# Fitting a nanobody to a bacterial cupin

How do you bind a surface that mixes oily side chains with charges and polar loops? Covering the oily parts is favorable, but every polar group buried along the way gives up water and needs a new partner. That is our problem today, on a cupin from *Candidatus* Dactylopiibacterium carminicum.

Here is the target: METEVEFLGTNEFKTLSNPGVVSTQLLSPHNSLSERVTLTRAVVAPGAIQKRHTHNSSEQIWIAIEGRGTLLLANDATHPITAGDVARFADGEVHGFVNDSEVDFVYLSVTSPPINFSYAYRKES

And here is our starting nanobody: QVQLQESGGGLVQAGGSLRLSCAVSGSISDIDVMDWYRQAPGKQRELVASLEDDGDTYYADSVKGRFTITRDNAKNTVYLQMNSLKPEDTAVYYCHALKILNLAFDMYDDYWGQGTQVTVSS

A model of the two together, with the target as the first chain:
């Protein structure tokens, strides 16, 4: 088998849900040969709040695809984000998000090193 | 605040056994997953074993049947029992704790220990 190129279709993606958000695992060690990144797509409903948090051992990059909202940053700082914008959070940087608009906010995130989602894959099967 | 401290590493002959310990400061009851990772020289860090708060376990194929992850809630400690050790198991072993806040938002807190060296001689 040629193992250098992978093509993943939508039937290979696991979807995770919490109130106000649906996220789709596009590529990670759980569904691919890649061991370097987690790639997700998230859809955030109007009014939903992602509380401030950190990823202490991974950098995360957001690519805003659709909609708009407000990033919640360290020291109660905020920053607007809209489709087309990119945000990068280094290891340990505080980030969160509120969709203070009337439309869904859609973003892709790249996290490296990958997030261990083994728990979700075993619990929700 | 959770802090992790590994112990129990060392030098062992192939075929031997070691038990690693990870002492957890803070509340272990708030932790959803306890893991052991390892990193050999020149290699990427790899997941070795996981223990979930409901008792479910996971093991990498390379260690399945030889390694066992357990915990003692009274001692706030997680163990990795390593049997039938091979030179290929030589690595720095790291304890890792995961607290999941909102999985769909990938909201979690994670904590790493400092690592303990395991060396398996042939």
């Amino acid at each position: 088998m040629e193992t250098e190129v992978e093509f993943l279709g939508t039937n290979e993606f696991k979807t995770l849900s919490n109130p106000g958000v649906v996220s789709t695992q596009l590529l990670s060690p759980h569904n691919s040969l890649s061991e370097r990144v987690t790639l997700t797509r998230a859809v955030v409903a109007p009014g939903a709040i992602q509380k401030r948090h950190t990823h202490n051992s991974s950098e995360q990059i957001w690519i805003a695809i659709e909609g708009r909202g407000t990033l919640l940053l360290a020291n109660d700082a905020t920053h607007p984000i809209t489709a087309g914008d990119v945000a990068r959070f280094a290891d340990g940087e505080v980030h969160g998000f509120v969709n203070d608009s009337e439309v869904d906010f859609v973003y892709l995130s790249v996290t490296s090193p990958p997030i261990n989602f083994s728990y979700a894959y075993r619990k929700e099967s | 605040q959770v802090q992790l401290q590994e112990s129990g590493g060392g030098l062992v002959q192939a075929g031997g056994s070691l038990r690693l310990s990870c002492a957890v400061s803070g509340s272990i009851s708030d932790i959803d997953v306890m893991d052991w990772y390892r990193q050999a020289p020149g290699k990427q860090r790899e997941l070795v074993a996981s223990l979930e708060d409901d008792g479910d376990t996971y093991y990498a194929d390379s260690v399945k049947g030889r390694f066992t992850i357990t915990r003692d809630n009274a001692k706030n400690t997680v163990y990795l029992q390593m049997n039938s050790l091979k030179p290929e198991d030589t690595a720095v072993y790291y304890c890792h704790a995961l607290k999941i806040l909102n999985l769909a938002f990938d909201m979690y807190d994670d904590y790493w220990g400092q690592g303990t060296q395991v060396t398996v001689s042939s």

Every structure and effect on binding we discuss comes from computation, not experiment. Residues are numbered sequentially along each chain, without an antibody numbering scheme. Each candidate carries swaps in the binder and is compared with the parent sequence, meaning the best design up to that point.

## 1. Phe105 to Val

We begin in the binder's CDR3 loop, where Phe105 rests against target Val21, Val44, Ile49 and Gln50, and its backbone hydrogen-bonds to Gln50. For the Val variant, the predicted affinity holds steady, so we keep the parent sequence.

Valine reaches only target Val21 and Gln50, while elsewhere binder Leu101 meets target Lys51 and several polar contacts change. Perhaps these adjustments offset the lost packing, or perhaps the ring contributes little.

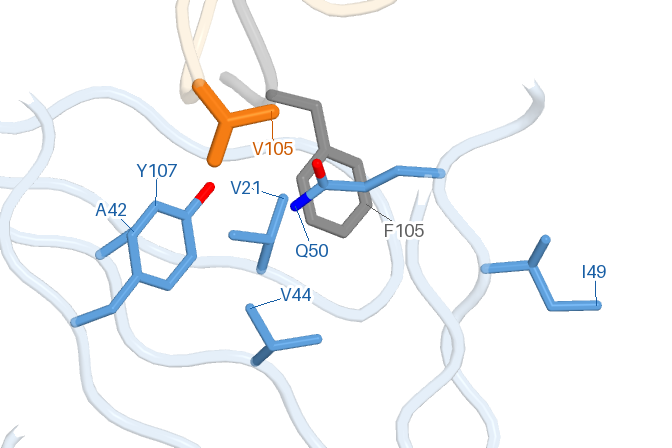
Phe105 to Val near target Val21, Ile49 and Gln50, with the old side chain in gray, the new one in orange and target residues in blue. Dashes in these pictures mark polar contacts in a single prediction; the text follows the consensus of the predictions, so the two can differ.

## 2. Asp106 to Leu and Met107 to Gln

Next door, Asp106 hydrogen-bonds to target Gln60, and Met107 lies against target Gln50, Lys51 and His53. Consider swapping them for Leu and Gln, which tends to worsen predicted binding. We discard the pair.

The model cannot place this candidate reliably. We have removed a hydrogen-bonding side chain and made its greasy neighbor polar, and either could be responsible.

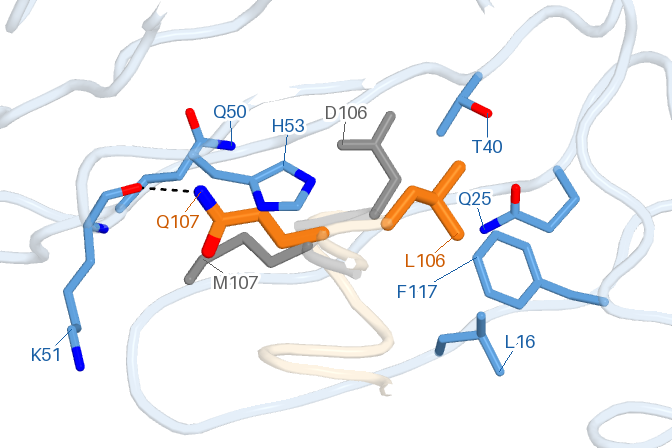
Asp106 to Leu and Met107 to Gln, with target Thr40, Gln50, Lys51 and His53.

## 3. Asp110 to Phe

Near the end of CDR3, the backbone of Asp110 hydrogen-bonds to target Asn56. What the Phe variant does to predicted binding is reduce it, and the parent sequence stands.

Again we have no trustworthy structure. Phenylalanine has the same backbone groups, so the trouble presumably lies in replacing a small carboxylate with a large ring beside this polar target loop.

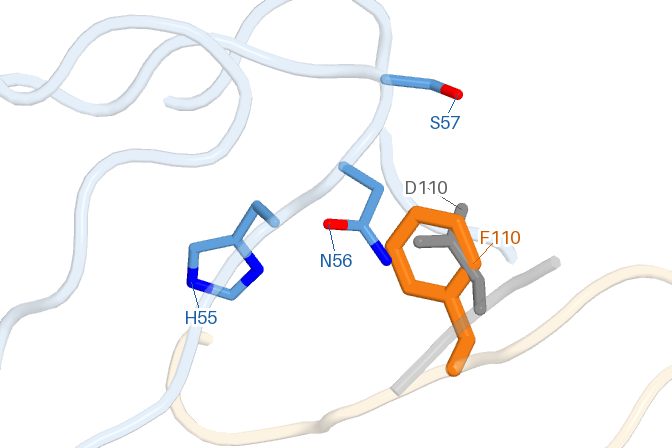
Asp110 to Phe beside target His55, Asn56 and Ser57.

## 4. Asp53 to Asn

Now to CDR2, where Asp53 just grazes target Lys123. We swap in Asn, and predicted binding persists unchanged, so we leave this swap behind.

Asparagine keeps the shape, drops the charge and finds no lasting partner. A charge so loosely engaged probably has little to offer.

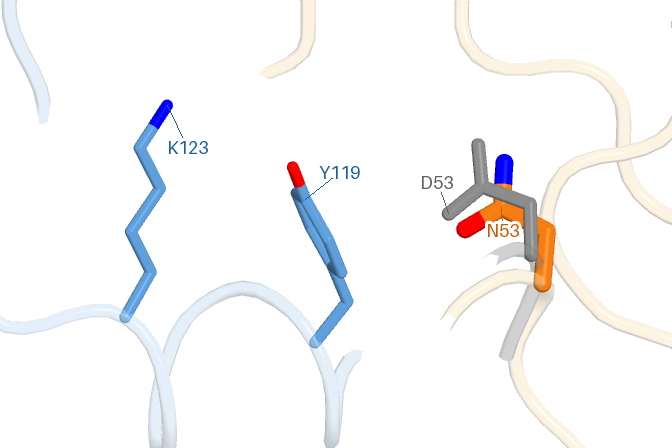
Asp53 to Asn, with target Tyr119 and Lys123.

## 5. Ser50 to Tyr

Also in CDR2, Ser50 makes only glancing contact with target Asn116 and Arg122. With Tyr here, the binder is predicted to rank alongside the parent sequence, which we retain.

The new ring does settle against target Tyr119. There seems to be room for it, but an added contact need not mean added affinity.

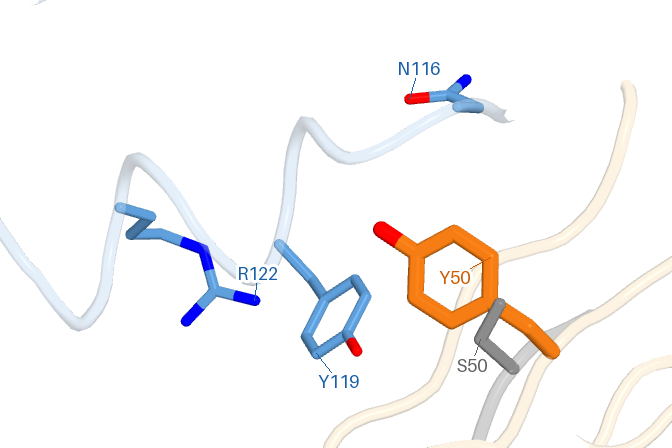
Ser50 to Tyr among target Asn116, Tyr119 and Arg122.

## 6. Ala104 to Leu

Back in CDR3, Ala104 nestles against target Leu16, Ser17 and Asn18, with backbone hydrogen bonds to Asn18 and Ser23. The Leu form of the binder is predicted to grip the target less tightly, and we set it aside.

No dependable binding arrangement emerges. Where the binder's backbone runs this close to the target, a larger side chain may simply not fit.

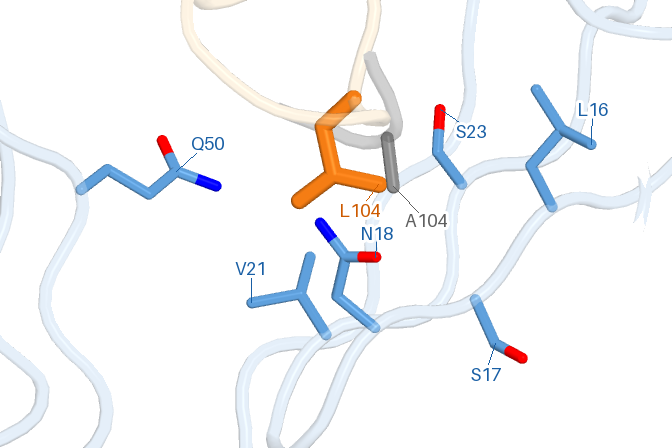
Ala104 to Leu, with target Leu16, Ser17, Asn18 and Ser23.

## 7. Asp56 to Tyr and Asp109 to Glu

Asp56, in CDR2, has no consistent target partner, and Asp109, in CDR3, brushes target Thr54. For the variant with Tyr56 and Glu109, the predicted affinity improves. This becomes our parent sequence.

Tyr56 lies against target Arg122, and aromatic rings generally pair well with arginine's flat, charged group. Glu109 only skims target His53 and Thr54. Meanwhile, binder Asp54 gains a salt bridge to Arg122, and binder Asp110 a hydrogen bond to target Ser57. The tyrosine makes an appealing explanation, but the swaps arrive together, so we cannot assign the credit.

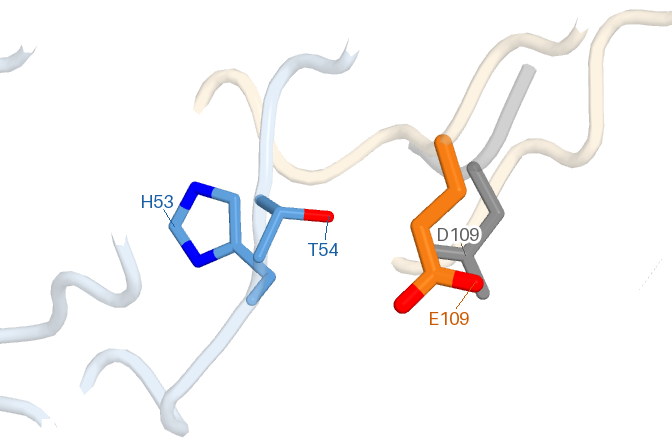
Asp109 to Glu beside target His53 and Thr54.

## 8. Ala104 to Gly

Ala104 still sits against target Leu16, Ser17 and Asn18, its backbone bonded to Ser23. Consider the swap to Gly, which tends to improve predicted binding. We carry it forward.

Glycine itself makes only faint contacts, and binder Leu103 leaves target Phe117 and Ala120. But binder Leu98 now meets target Tyr119, and the framework gains hydrogen bonds, from Tyr37 to the backbone of target Asn116 and from Arg45 to target Ser57. Together with the leucine result, this suggests that less bulk, or more backbone freedom, lets the binder seat itself better.

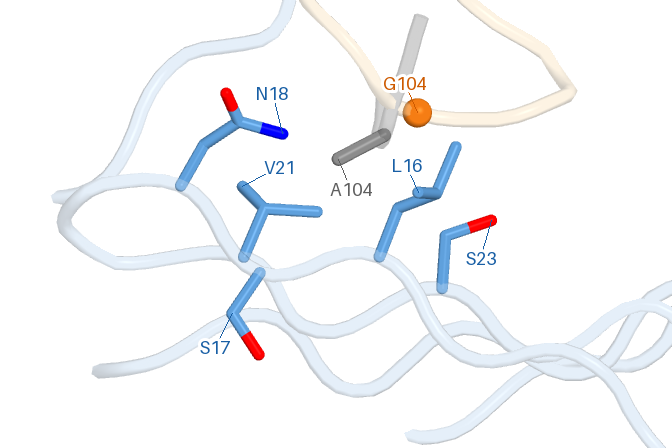
Ala104 to Gly, with target Leu16, Asn18, Val21 and Ser23.

## 9. Asp54 to Thr

In CDR2, Asp54 forms that salt bridge with target Arg122. What the Thr variant does to predicted binding is essentially nothing, so Asp54 stays.

Threonine hardly reaches the arginine, and binder Val33 loses touch with target Tyr119. The salt bridge may be dispensable because binder Glu52 can also pair with Arg122.

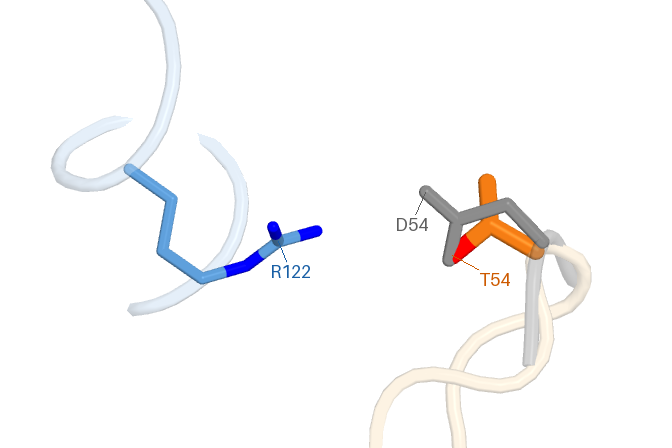
Asp54 to Thr beside target Arg122.

## 10. Asp110 to Glu

Asp110 now hydrogen-bonds to target Asn56 through both its backbone and its side chain. We lengthen it to Glu, and relative to the parent sequence, predicted binding deteriorates. We keep the aspartate.

The backbone bond survives, but the side chain shifts to the backbone of target Ser57, and the framework hydrogen bonds from Tyr37 and Arg45 disappear. The charge is identical, so reach seems to matter here.

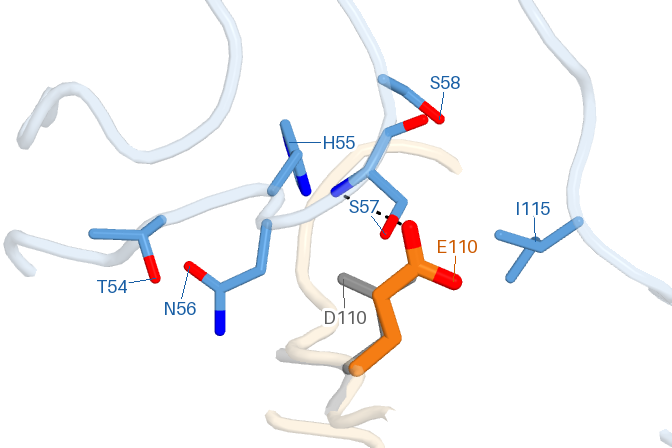
Asp110 to Glu along the target loop containing His55, Asn56, Ser57 and Ser58.

## 11. Tyr56 to His

Tyr56, in CDR2, leans on target Arg122. With His in its place, the binder is predicted to rank level with the parent sequence, and we stay with Tyr.

Histidine leans on the same arginine, so either ring appears to serve. Having only compared two rings, we still cannot say which swap helped candidate 7.

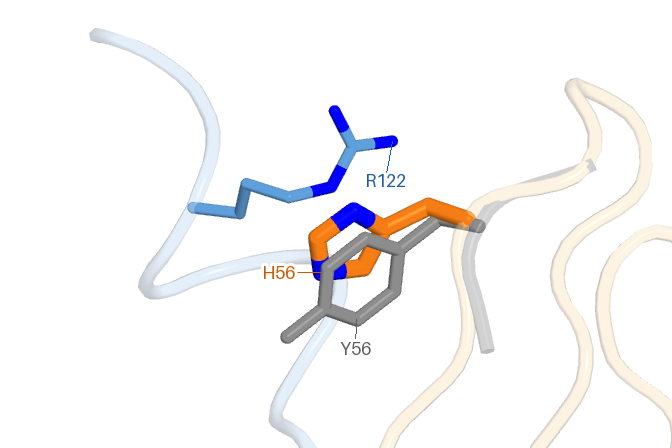
Tyr56 to His beside target Arg122.

## 12. Asp110 to Gly

This swap removes the side chain of Asp110, the residue hydrogen-bonded to target Asn56. The Gly form is predicted to grip the target far less tightly, and we drop it.

Glycine scarcely contacts Asn56. Binder Arg45 and Ser50 also lose their hydrogen bonds to target Ser57 and Asn116. Since Phe, Glu and Gly all fall short, I infer that the short carboxylate holds this end of CDR3 in position.

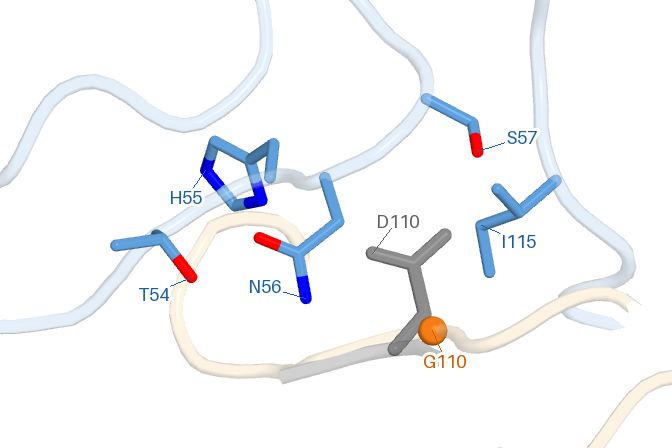
Asp110 to Gly, with target His55, Asn56 and Ser57.

## 13. Glu52 to Leu and Asp110 to Ser

Glu52, in CDR2, rests on target Tyr119 and forms a salt bridge with Arg122, while Asp110 holds target Asn56. For the variant with Leu52 and Ser110, the predicted affinity declines sharply. Neither swap goes forward.

The model finds no convincing placement. Losing Asp110 could be enough, given what we have seen, so this tells us little about Glu52 itself.

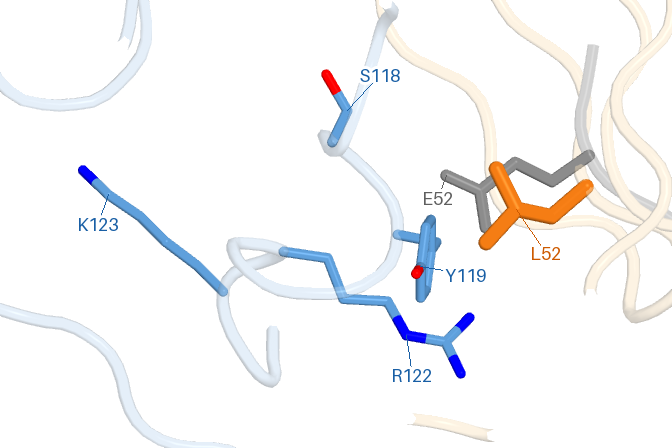
Glu52 to Leu near target Tyr119, Arg122 and Lys123.

## 14. Phe105 to Ile

Notice that Phe105 has different neighbors in the current parent sequence. It touches target Lys14, Leu16, Ser23, Thr24, Gln25, Phe117, Ala120 and Tyr121, with a backbone bond to Ser23. Consider the swap to Ile, which tends to improve predicted binding. We adopt it.

Isoleucine gives up Lys14 and Tyr121, keeps the rest, and adds a backbone bond to target Tyr119. Binder Arg45 also picks up target Ser58, Pro113 and Pro114. A compact, branched side chain may fit this pocket better than a ring. Valine, also branched, made no difference, but it is smaller and was modelled in other surroundings.

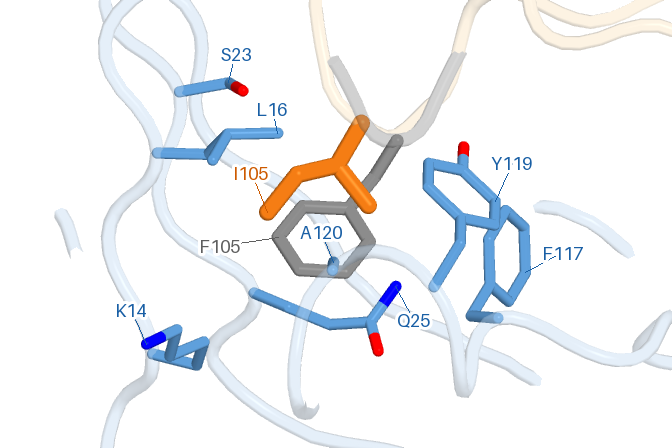
Phe105 to Ile among target Leu16, Ser23, Gln25, Phe117 and Ala120.

## 15. Met107 to Glu

In CDR3, Met107 lies against target Gln50 and His53. What the Glu variant does to predicted binding is reduce it greatly, so methionine stays.

Glutamate keeps Gln50 but loses His53, and forms no salt bridge with nearby target Lys51. Some new hydrogen bonds elsewhere do not rescue it. Probably a charge is costly to bury where a nonpolar chain fits. Candidate 2, with Gln here, is consistent with that, though it carries a second swap.

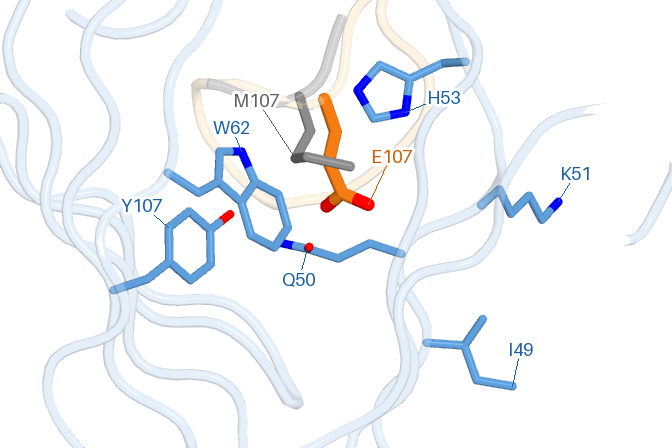
Met107 to Glu, with target Gln50, Lys51, His53 and Trp62.

## What this target wants

Our best design is candidate 14, combining Asp56 to Tyr, Ala104 to Gly, Phe105 to Ile and Asp109 to Glu. It is predicted to bind far better than the start, with moderate confidence in the modelled interface.

Here is its sequence: QVQLQESGGGLVQAGGSLRLSCAVSGSISDIDVMDWYRQAPGKQRELVASLEDDGYTYYADSVKGRFTITRDNAKNTVYLQMNSLKPEDTAVYYCHALKILNLGIDMYEDYWGQGTQVTVSS

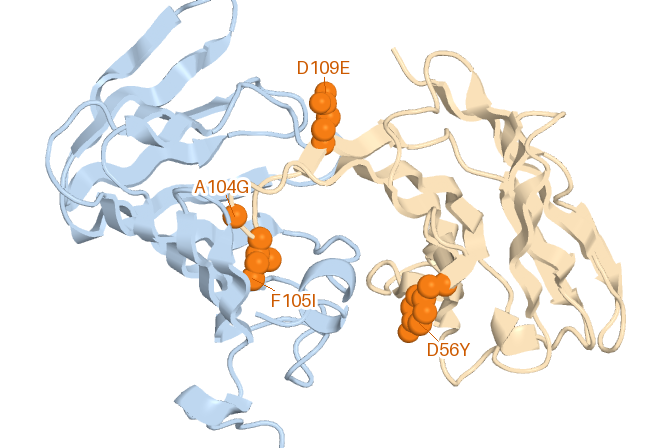
The whole final complex, with the target in pale blue, the binder in pale orange and the side chains that differ from the start as orange spheres.

So what do the predictions favor? CDR3 carries much of the interface. They favor glycine at binder position 104, beside target Asn18, and a branched, nonpolar isoleucine at 105, against target Leu16, Phe117 and Ala120. They favor flexible, nonpolar Met107 against target Gln50 and His53, and the short carboxylate of Asp110 at target Asn56. Binder Asp106 hydrogen-bonds to target Tyr107 and Ser109, and binder Tyr108 covers target His55, Ile115 and Phe117, although neither is tested alone.

Around that loop, the framework's Tyr37 and Arg45 supply hydrogen bonds, and CDR2 surrounds target Arg122 with acids and a ring. CDR2 looks more forgiving: single swaps at 50, 53, 54 and 56 leave predicted binding about the same.

What the predictions warn against is bulk at 104, a negative charge at 107, and giving up Asp110, even for a residue as similar as glutamate.